Nanobody substitutions against a HIT family protein

An arginine on a loop near the N terminus is the landmark of this site on the target, a HIT family protein from Actinomycetes. The binder is a 123-residue nanobody. Nothing here has been measured: all structures and effects on binding come from computational prediction.

Target sequence: MSGRTPVTVVAETDAVLAFEHTHPSHPVHIVVMPKQHTPSLVDLGEGGDALLLKVLTVARDVAARVQEEHGAARVTANLGSYQESEHLHIHVTYGHQLESA

Starting nanobody: QVQLQESGGGLVQPGGSLRLSCAASGDFSTISKVGWYRQAPGHQRELVAVKASRLFTRYTESVKGRFTISRDNARKMVYLQMNSLKPEDTAVYYCNAVLVLVDPYGVYTYKYWGQGTQVTVSS

This is the structural model for those sequences.
Amino acid sequence: MSGRTPVTVVAETDAVLAFEHTHPSHPVHIVVMPKQHTPSLVDLGEGGDALLLKVLTVARDVAARVQEEHGAARVTANLGSYQESEHLHIHVTYGHQLESA
Amino acid sequence: QVQLQESGGGLVQPGGSLRLSCAASGDFSTISKVGWYRQAPGHQRELVAVKASRLFTRYTESVKGRFTISRDNARKMVYLQMNSLKPEDTAVYYCNAVLVLVDPYGVYTYKYWGQGTQVTVSS
Repeated sequence: MSGRTPVTVVAETDAVLAFEHTHPSHPVHIVVMPKQHTPSLVDLGEGGDALLLKVLTVARDVAARVQEEHGAARVTANLGSYQESEHLHIHVTYGHQLESA
Repeated sequence: QVQLQESGGGLVQPGGSLRLSCAASGDFSTISKVGWYRQAPGHQRELVAVKASRLFTRYTESVKGRFTISRDNARKMVYLQMNSLKPEDTAVYYCNAVLVLVDPYGVYTYKYWGQGTQVTVSS
């Protein structure tokens, strides 16, 4: 399996990773995700609500840092056709949406 | 893989300054975060500064406002500027680099350490 991608880490616990998005849609774009595979916000898999709480706790801390530095932050979870990955991503963003090429 | 080598330590008087350098060899561009740790005799190694991105830098409370971590990817360098040095800053300082990889199923972490450089603030 060779799909492993290096990332710039923002925060990490035993169960959760926060990192800078590799193809950011905003000038500040942080992804927070569980380390255990979790299909989506509405399909939590074996980790259940306990894992989701751990993810949201880290996302809250990341969002607080973004708000402190920039004055605002948006926290988003995508579902259905908006979800680009088969693994839960919580996005923490700031700034104007970047133009894609 | 990455190899790290610190330099710039030495003996300095209280109130003085030093700049520590950490030269990296190997694939530095993919390193996820860099940091400086220190260890004084009789103490465990403790975090001094960590830089994961330009937006997220953290310092231990005792060095805030006095120390600055920076990273130069083009020259493969990590720096620690230490100002207003105090006797309690006396320690061996270690450069740290962390590579984090992700895939749909897991997170994989690799840590790299330098051999350390001694900083002694005259006491």

Numbering runs sequentially along each chain, without an antibody scheme. At the start, the binder's CDR3 runs along target residues R4 to V7, CDR1 meets P6 to V9, and CDR2 lies near V10, E20, I30 and R65. Each candidate is made from the best design so far, called the parent, and compared with it.

1. Q: What does L101V, a shorter side chain in CDR3, do?

A: Predicted binding is about the same. The binder's leucine lies against target R4, T5 and P6, and valine keeps those contacts while also touching M1. Elsewhere, binder V102 loses target M33, and binder R58 is no longer close to the like charge of target R65. The starting design remains the parent.

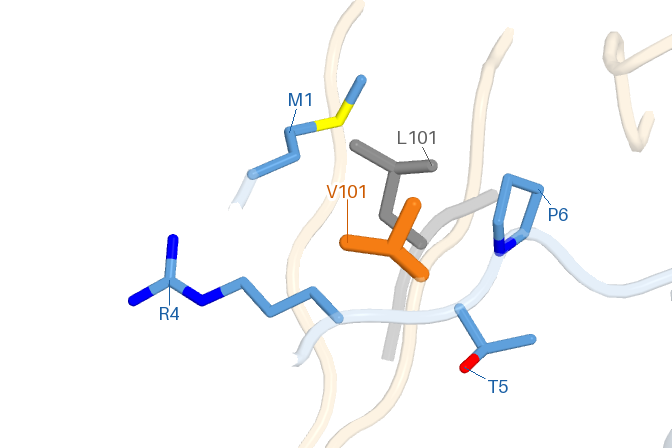
L101V beside target M1, R4, T5 and P6, with the old side chain in gray, the new one in orange and target residues in blue. Here and below, any dashes link polar atoms that lie close in one sampled model; the text goes by what most predictions agree on, which may be fewer bonds.

2. Q: How do S32R in CDR1 and T109N in CDR3 fare together?

A: The pair is predicted to impair binding and is dropped. Binder S32 sits against target T8 and V9, hydrogen bonding to the backbone of V7 and V9, whereas binder T109 only grazes target E12. The candidate cannot be placed reliably. Arginine may be too long for the serine's space, but the substitutions are not separated here.

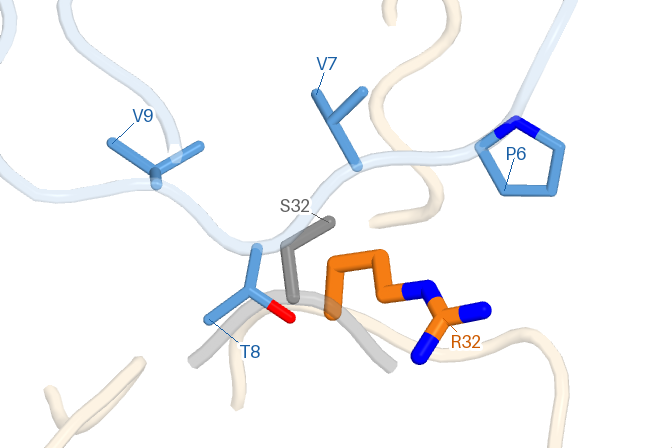
S32R with target P6, V7, T8 and V9.

3. Q: What about S32M on its own?

A: It is predicted to diminish binding, so serine stays. No dependable structure shows the new contacts. Methionine is larger and has no hydroxyl, which suggests that a small polar residue suits this close approach to the target backbone around V7.

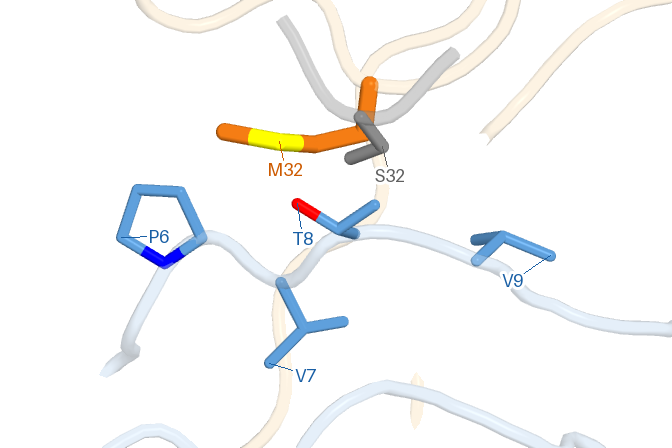
S32M alongside target residues P6 to V9.

4. Q: What follows from V102R in CDR3?

A: This substitution is predicted to impair binding and is not kept. The parent's valine pairs its backbone with target T5 and rests its side chain on V7 and M33. Where arginine would sit is uncertain, but a long, charged group is probably a poor match for those nonpolar neighbours.

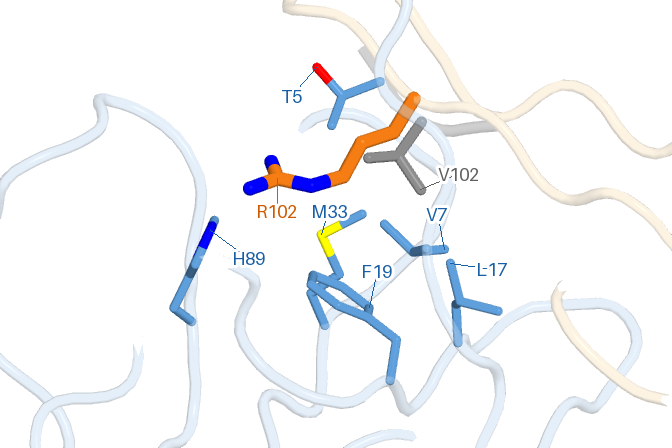
V102R among target T5, V7, L17, F19 and M33.

5. Q: How does an aromatic ring, L101F, affect the design?

A: The ring is predicted to diminish binding, and leucine is retained. The candidate has no well-defined placement on the target. Since valine is tolerated here, the surface formed by target R4, T5 and P6 may accommodate a branched aliphatic group more readily than a rigid ring.

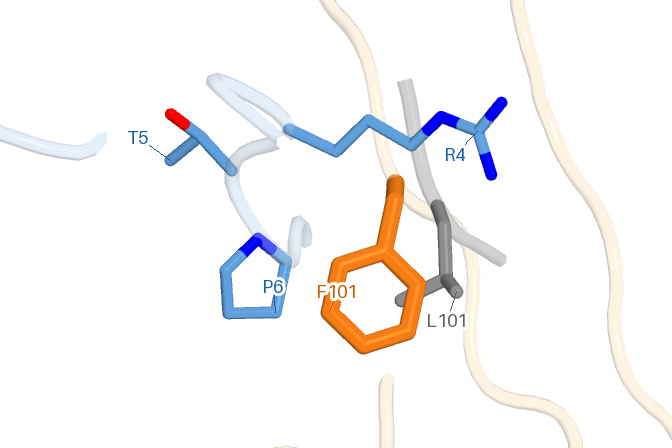
L101F next to target R4, T5 and P6.

6. Q: What happens when S53A removes a hydroxyl from CDR2?

A: The change is predicted to improve binding. Serine hydrogen bonds to target E20, while alanine instead contacts target V10 and forms a main-chain hydrogen bond with V9. Binder R58 also ceases to lie near target R65. Backbone pairing and reduced charge repulsion may outweigh the lost bond. This candidate becomes the parent.

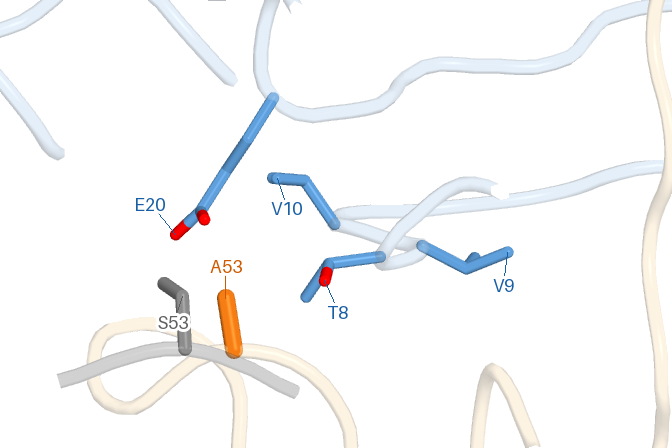
S53A with target T8, V9, V10 and E20.

7. Q: What happens when Y105F removes a hydroxyl from CDR3?

A: Binding is predicted to stay roughly level, and the parent is kept. Tyrosine only brushes target H37, and phenylalanine makes similarly glancing contact with H37 and E86. In this parent, the hydroxyl seems to contribute little.

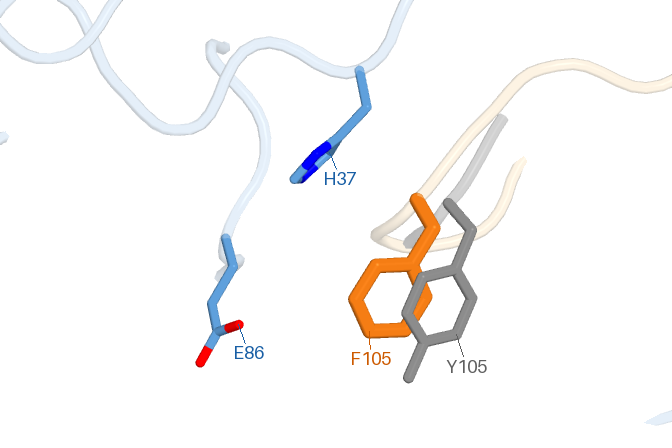
Y105F near target H37 and E86.

8. Q: What is the effect of L101H in CDR3?

A: Histidine is predicted to impair binding severely and is discarded. Leucine's fit against target R4, T5 and P6 gives way to a complex too uncertain to interpret. Histidine is a ring like phenylalanine but also polar, so it may be mismatched in both shape and chemistry.

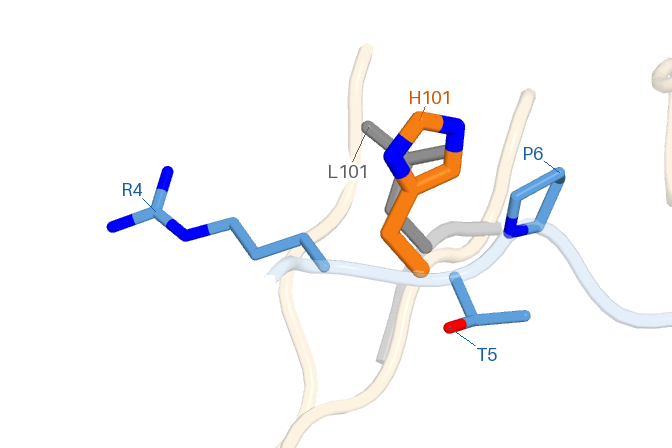
L101H beside target R4, T5 and P6.

9. Q: What comes of combining L99F and Y108G in CDR3?

A: Together they are predicted to diminish binding sharply, and neither is adopted. In the parent, L99 touches target P6 and Y108 lies against target R4. The new contacts cannot be established. Glycine removes a supporting ring and may loosen the loop, while phenylalanine adds bulk, so either or both could be responsible.

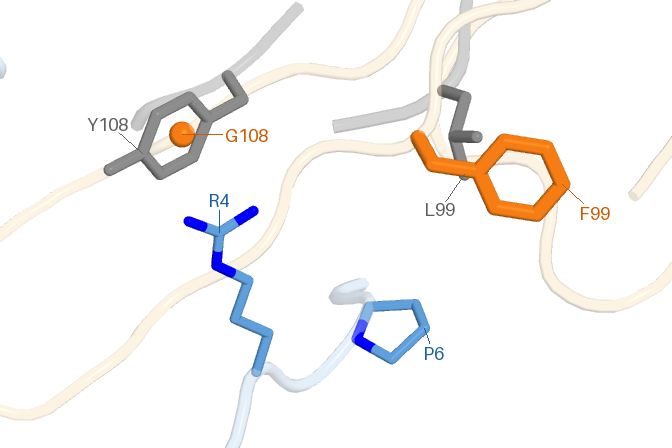
Y108G and L99F with target R4 and P6.

10. Q: How does the design respond to L55F in CDR2 with V107L in CDR3?

A: Little change in binding is predicted. Binder L55 touches target E69 and hydrogen bonds through its backbone to R65, whereas phenylalanine lies against V10, I30, R65 and V66. Binder L107 adds target M33 to valine's contacts with L17 and K35. However, binder V100 loses target L17 and binder V102 loses target M33, so gains and losses may cancel. The parent stands.

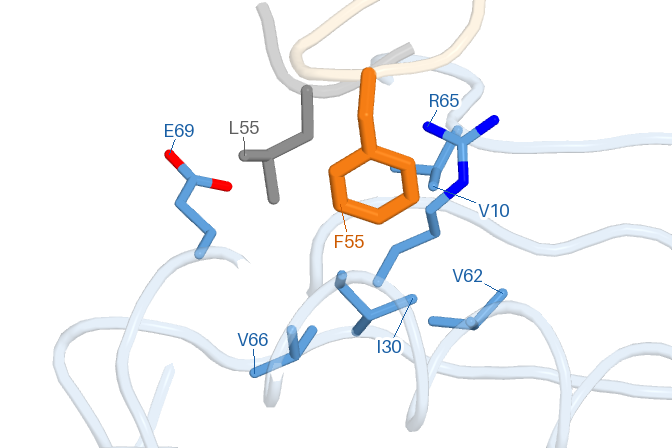
L55F among target V10, I30, V62, R65, V66 and E69.

11. Q: What does trimming CDR2 with A52G do?

A: It leaves predicted binding essentially unchanged and is not carried forward. Alanine's methyl group rests on target V9, while glycine just skims T8 and V9. That small contact appears to matter little.

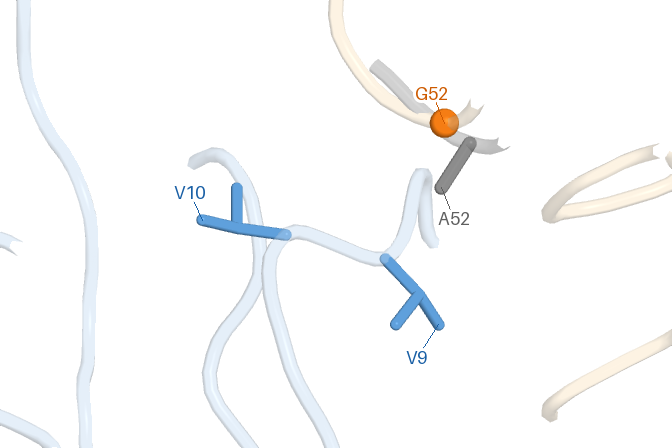
A52G near target V9 and V10.

12. Q: What if D103W exchanges a CDR3 acid for a large aromatic residue?

A: The exchange is predicted to impair binding, so aspartate remains. It lies against target R4 and forms a salt bridge with it, which tryptophan cannot do. With no trustworthy arrangement for the candidate, lost charge and added bulk are both plausible causes.

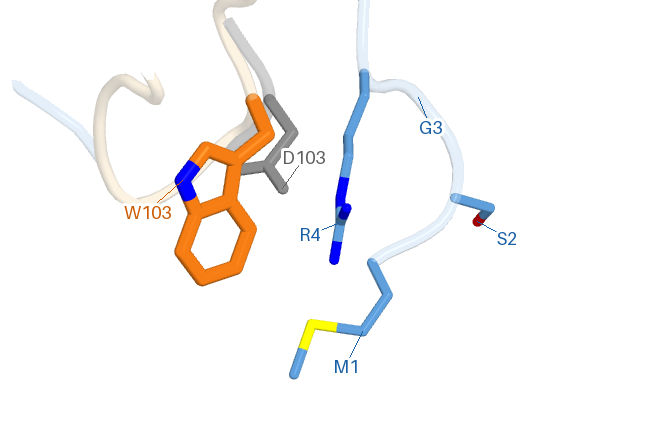
D103W with target M1, S2, G3 and R4.

13. Q: What does tryptophan do in CDR2, as L55W?

A: It is predicted to boost binding greatly. Where leucine meets target R65 and E69, tryptophan spans V10 and I30 on the target's strands and V62, R65 and E69 on its helix. Neighbouring binder R54 gains contact with target V10 and E20, including a salt bridge to E20. Phenylalanine reaches much the same patch in candidate 10 without a net gain, so the larger ring and the new salt bridge may make the difference. This is the new parent.

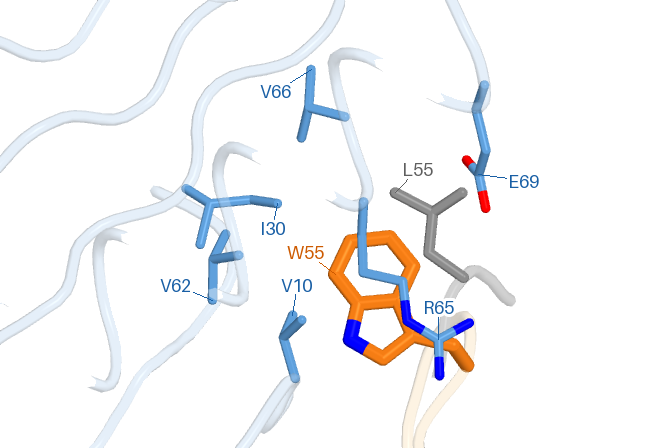
L55W among target V10, I30, V62, R65 and E69.

14. Q: How do A52Y in CDR2 and V100I in CDR3 fare together?

A: They are predicted to improve binding, and both pass into the parent. Tyrosine extends alanine's contact with target V9 along V10, A11 and E12, and hydrogen bonds to E12. Isoleucine keeps valine's backbone bond and packing with target V7 but trades V9 for L17. Among other shifts, binder S32 regains its backbone bond to target V9, while binder T30 leaves target P6. Neither substitution can be credited alone.

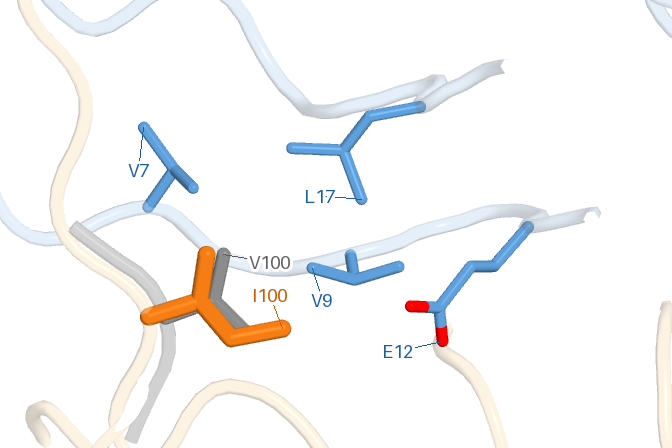
V100I with target V7, V9, E12 and L17.

15. Q: What is the result of V102N in CDR3?

A: Asparagine is predicted to diminish binding substantially, and valine stays. The backbone bond to target T5 survives, but packing against V7, F19 and M33 disappears. Binder Y105 also loses contact with target H37. Taken with V102R, this suggests that the patch needs a hydrophobic side chain as well as backbone pairing.

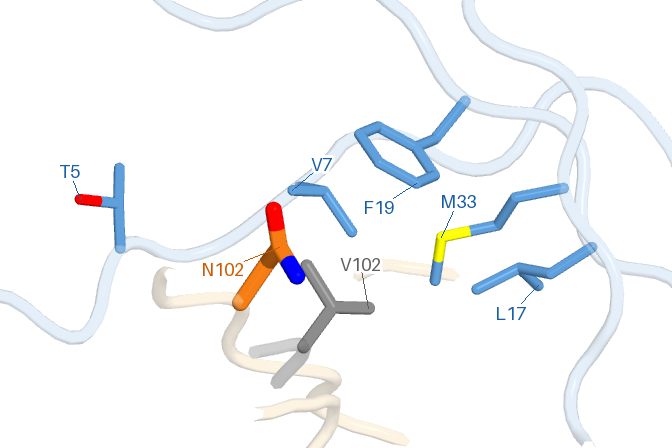
V102N among target T5, V7, L17, F19 and M33.

16. Q: What does L99F do by itself?

A: Alone, it is predicted to impair binding and is set aside. The parent's leucine now only grazes target P6, and phenylalanine finds no consistent partner. Binder I100 loses its packing against target V7, although binder Y110 gains a hydrogen bond to target R4. The cost may be indirect, arising from a change in the shape of CDR3.

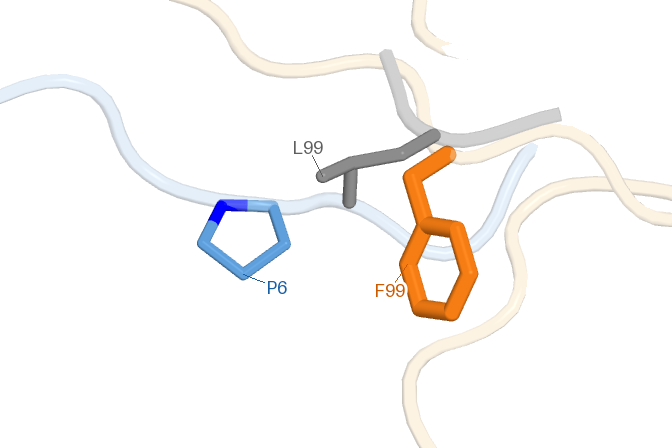
L99F near target P6.

17. Q: What happens when W55L restores the original CDR2 leucine?

A: The reversal is predicted to impair binding heavily, so tryptophan is kept. In the parent it covers target V10, I30, R65 and V66 and hydrogen bonds to E69, whereas leucine holds no stable contact. Binder S32 loses its bonds to target V7 and V9, while binder P104 picks up target S85 and E86. The whole nanobody appears to shift, as though tryptophan were an anchor.

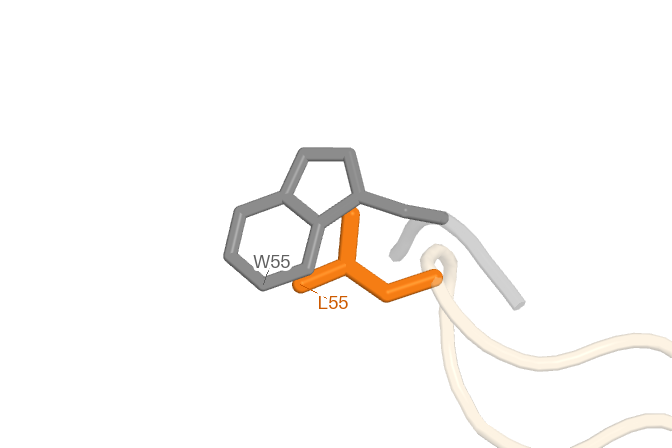
W55L, with the parent superimposed on the candidate's pose.

18. Q: How does the neighbouring CDR2 substitution F56L fare?

A: It is predicted to diminish binding greatly, and the parent is retained. Phenylalanine lies against target V10, A11 and R65, while leucine scarcely reaches V10 and A11. Binder S32 loses target V9 and binder Y52 loses target V10. New contacts elsewhere, such as binder Y110 with target R4, apparently fail to compensate. The broad ring probably helps seat CDR2 against the strand and helix.

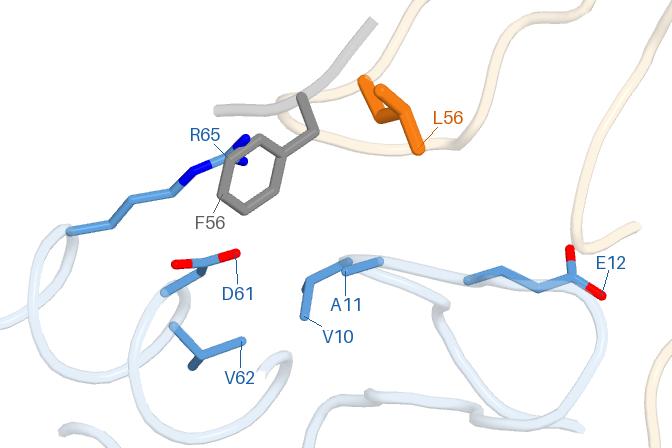
F56L with target V10, A11, E12, D61, V62 and R65.

The best design overall is candidate 14, carrying A52Y, S53A, L55W and V100I. Together these are predicted to boost binding greatly over the start, and the interface is modelled with confidence.

Final nanobody: QVQLQESGGGLVQPGGSLRLSCAASGDFSTISKVGWYRQAPGHQRELVAVKYARWFTRYTESVKGRFTISRDNARKMVYLQMNSLKPEDTAVYYCNAVLILVDPYGVYTYKYWGQGTQVTVSS

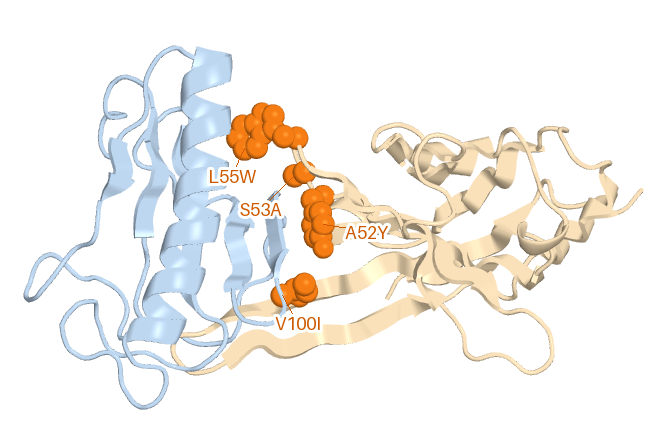
The whole final complex, with the target in pale blue, the binder in pale orange and side chains that differ from the start as orange spheres.

The predictions favor a binder that pairs its backbone with the target's N-terminal stretch: binder V102 with target T5, binder I100 with target V7, and binder S32 and A53 with target V9. Small side chains suit binder positions 32 and 53, and branched aliphatic ones suit 100 to 102. Binder D103 and Y108 flank target R4, though the final model shows no salt bridge there.

In CDR2, the predictions favor tryptophan at 55 between the target's strands and helix, with phenylalanine at 56 beside it. Binder Y52, introduced only together with I100, follows the target from V9 to E12. Binder K33 and R54 supply positive charges for target E12 and E20, respectively.

The binder changes to avoid, by these predictions, are long side chains at 32, leucine at 55 or 56, phenylalanine at 99, aromatic rings at 101, polar or charged residues at 102, and tryptophan at 103.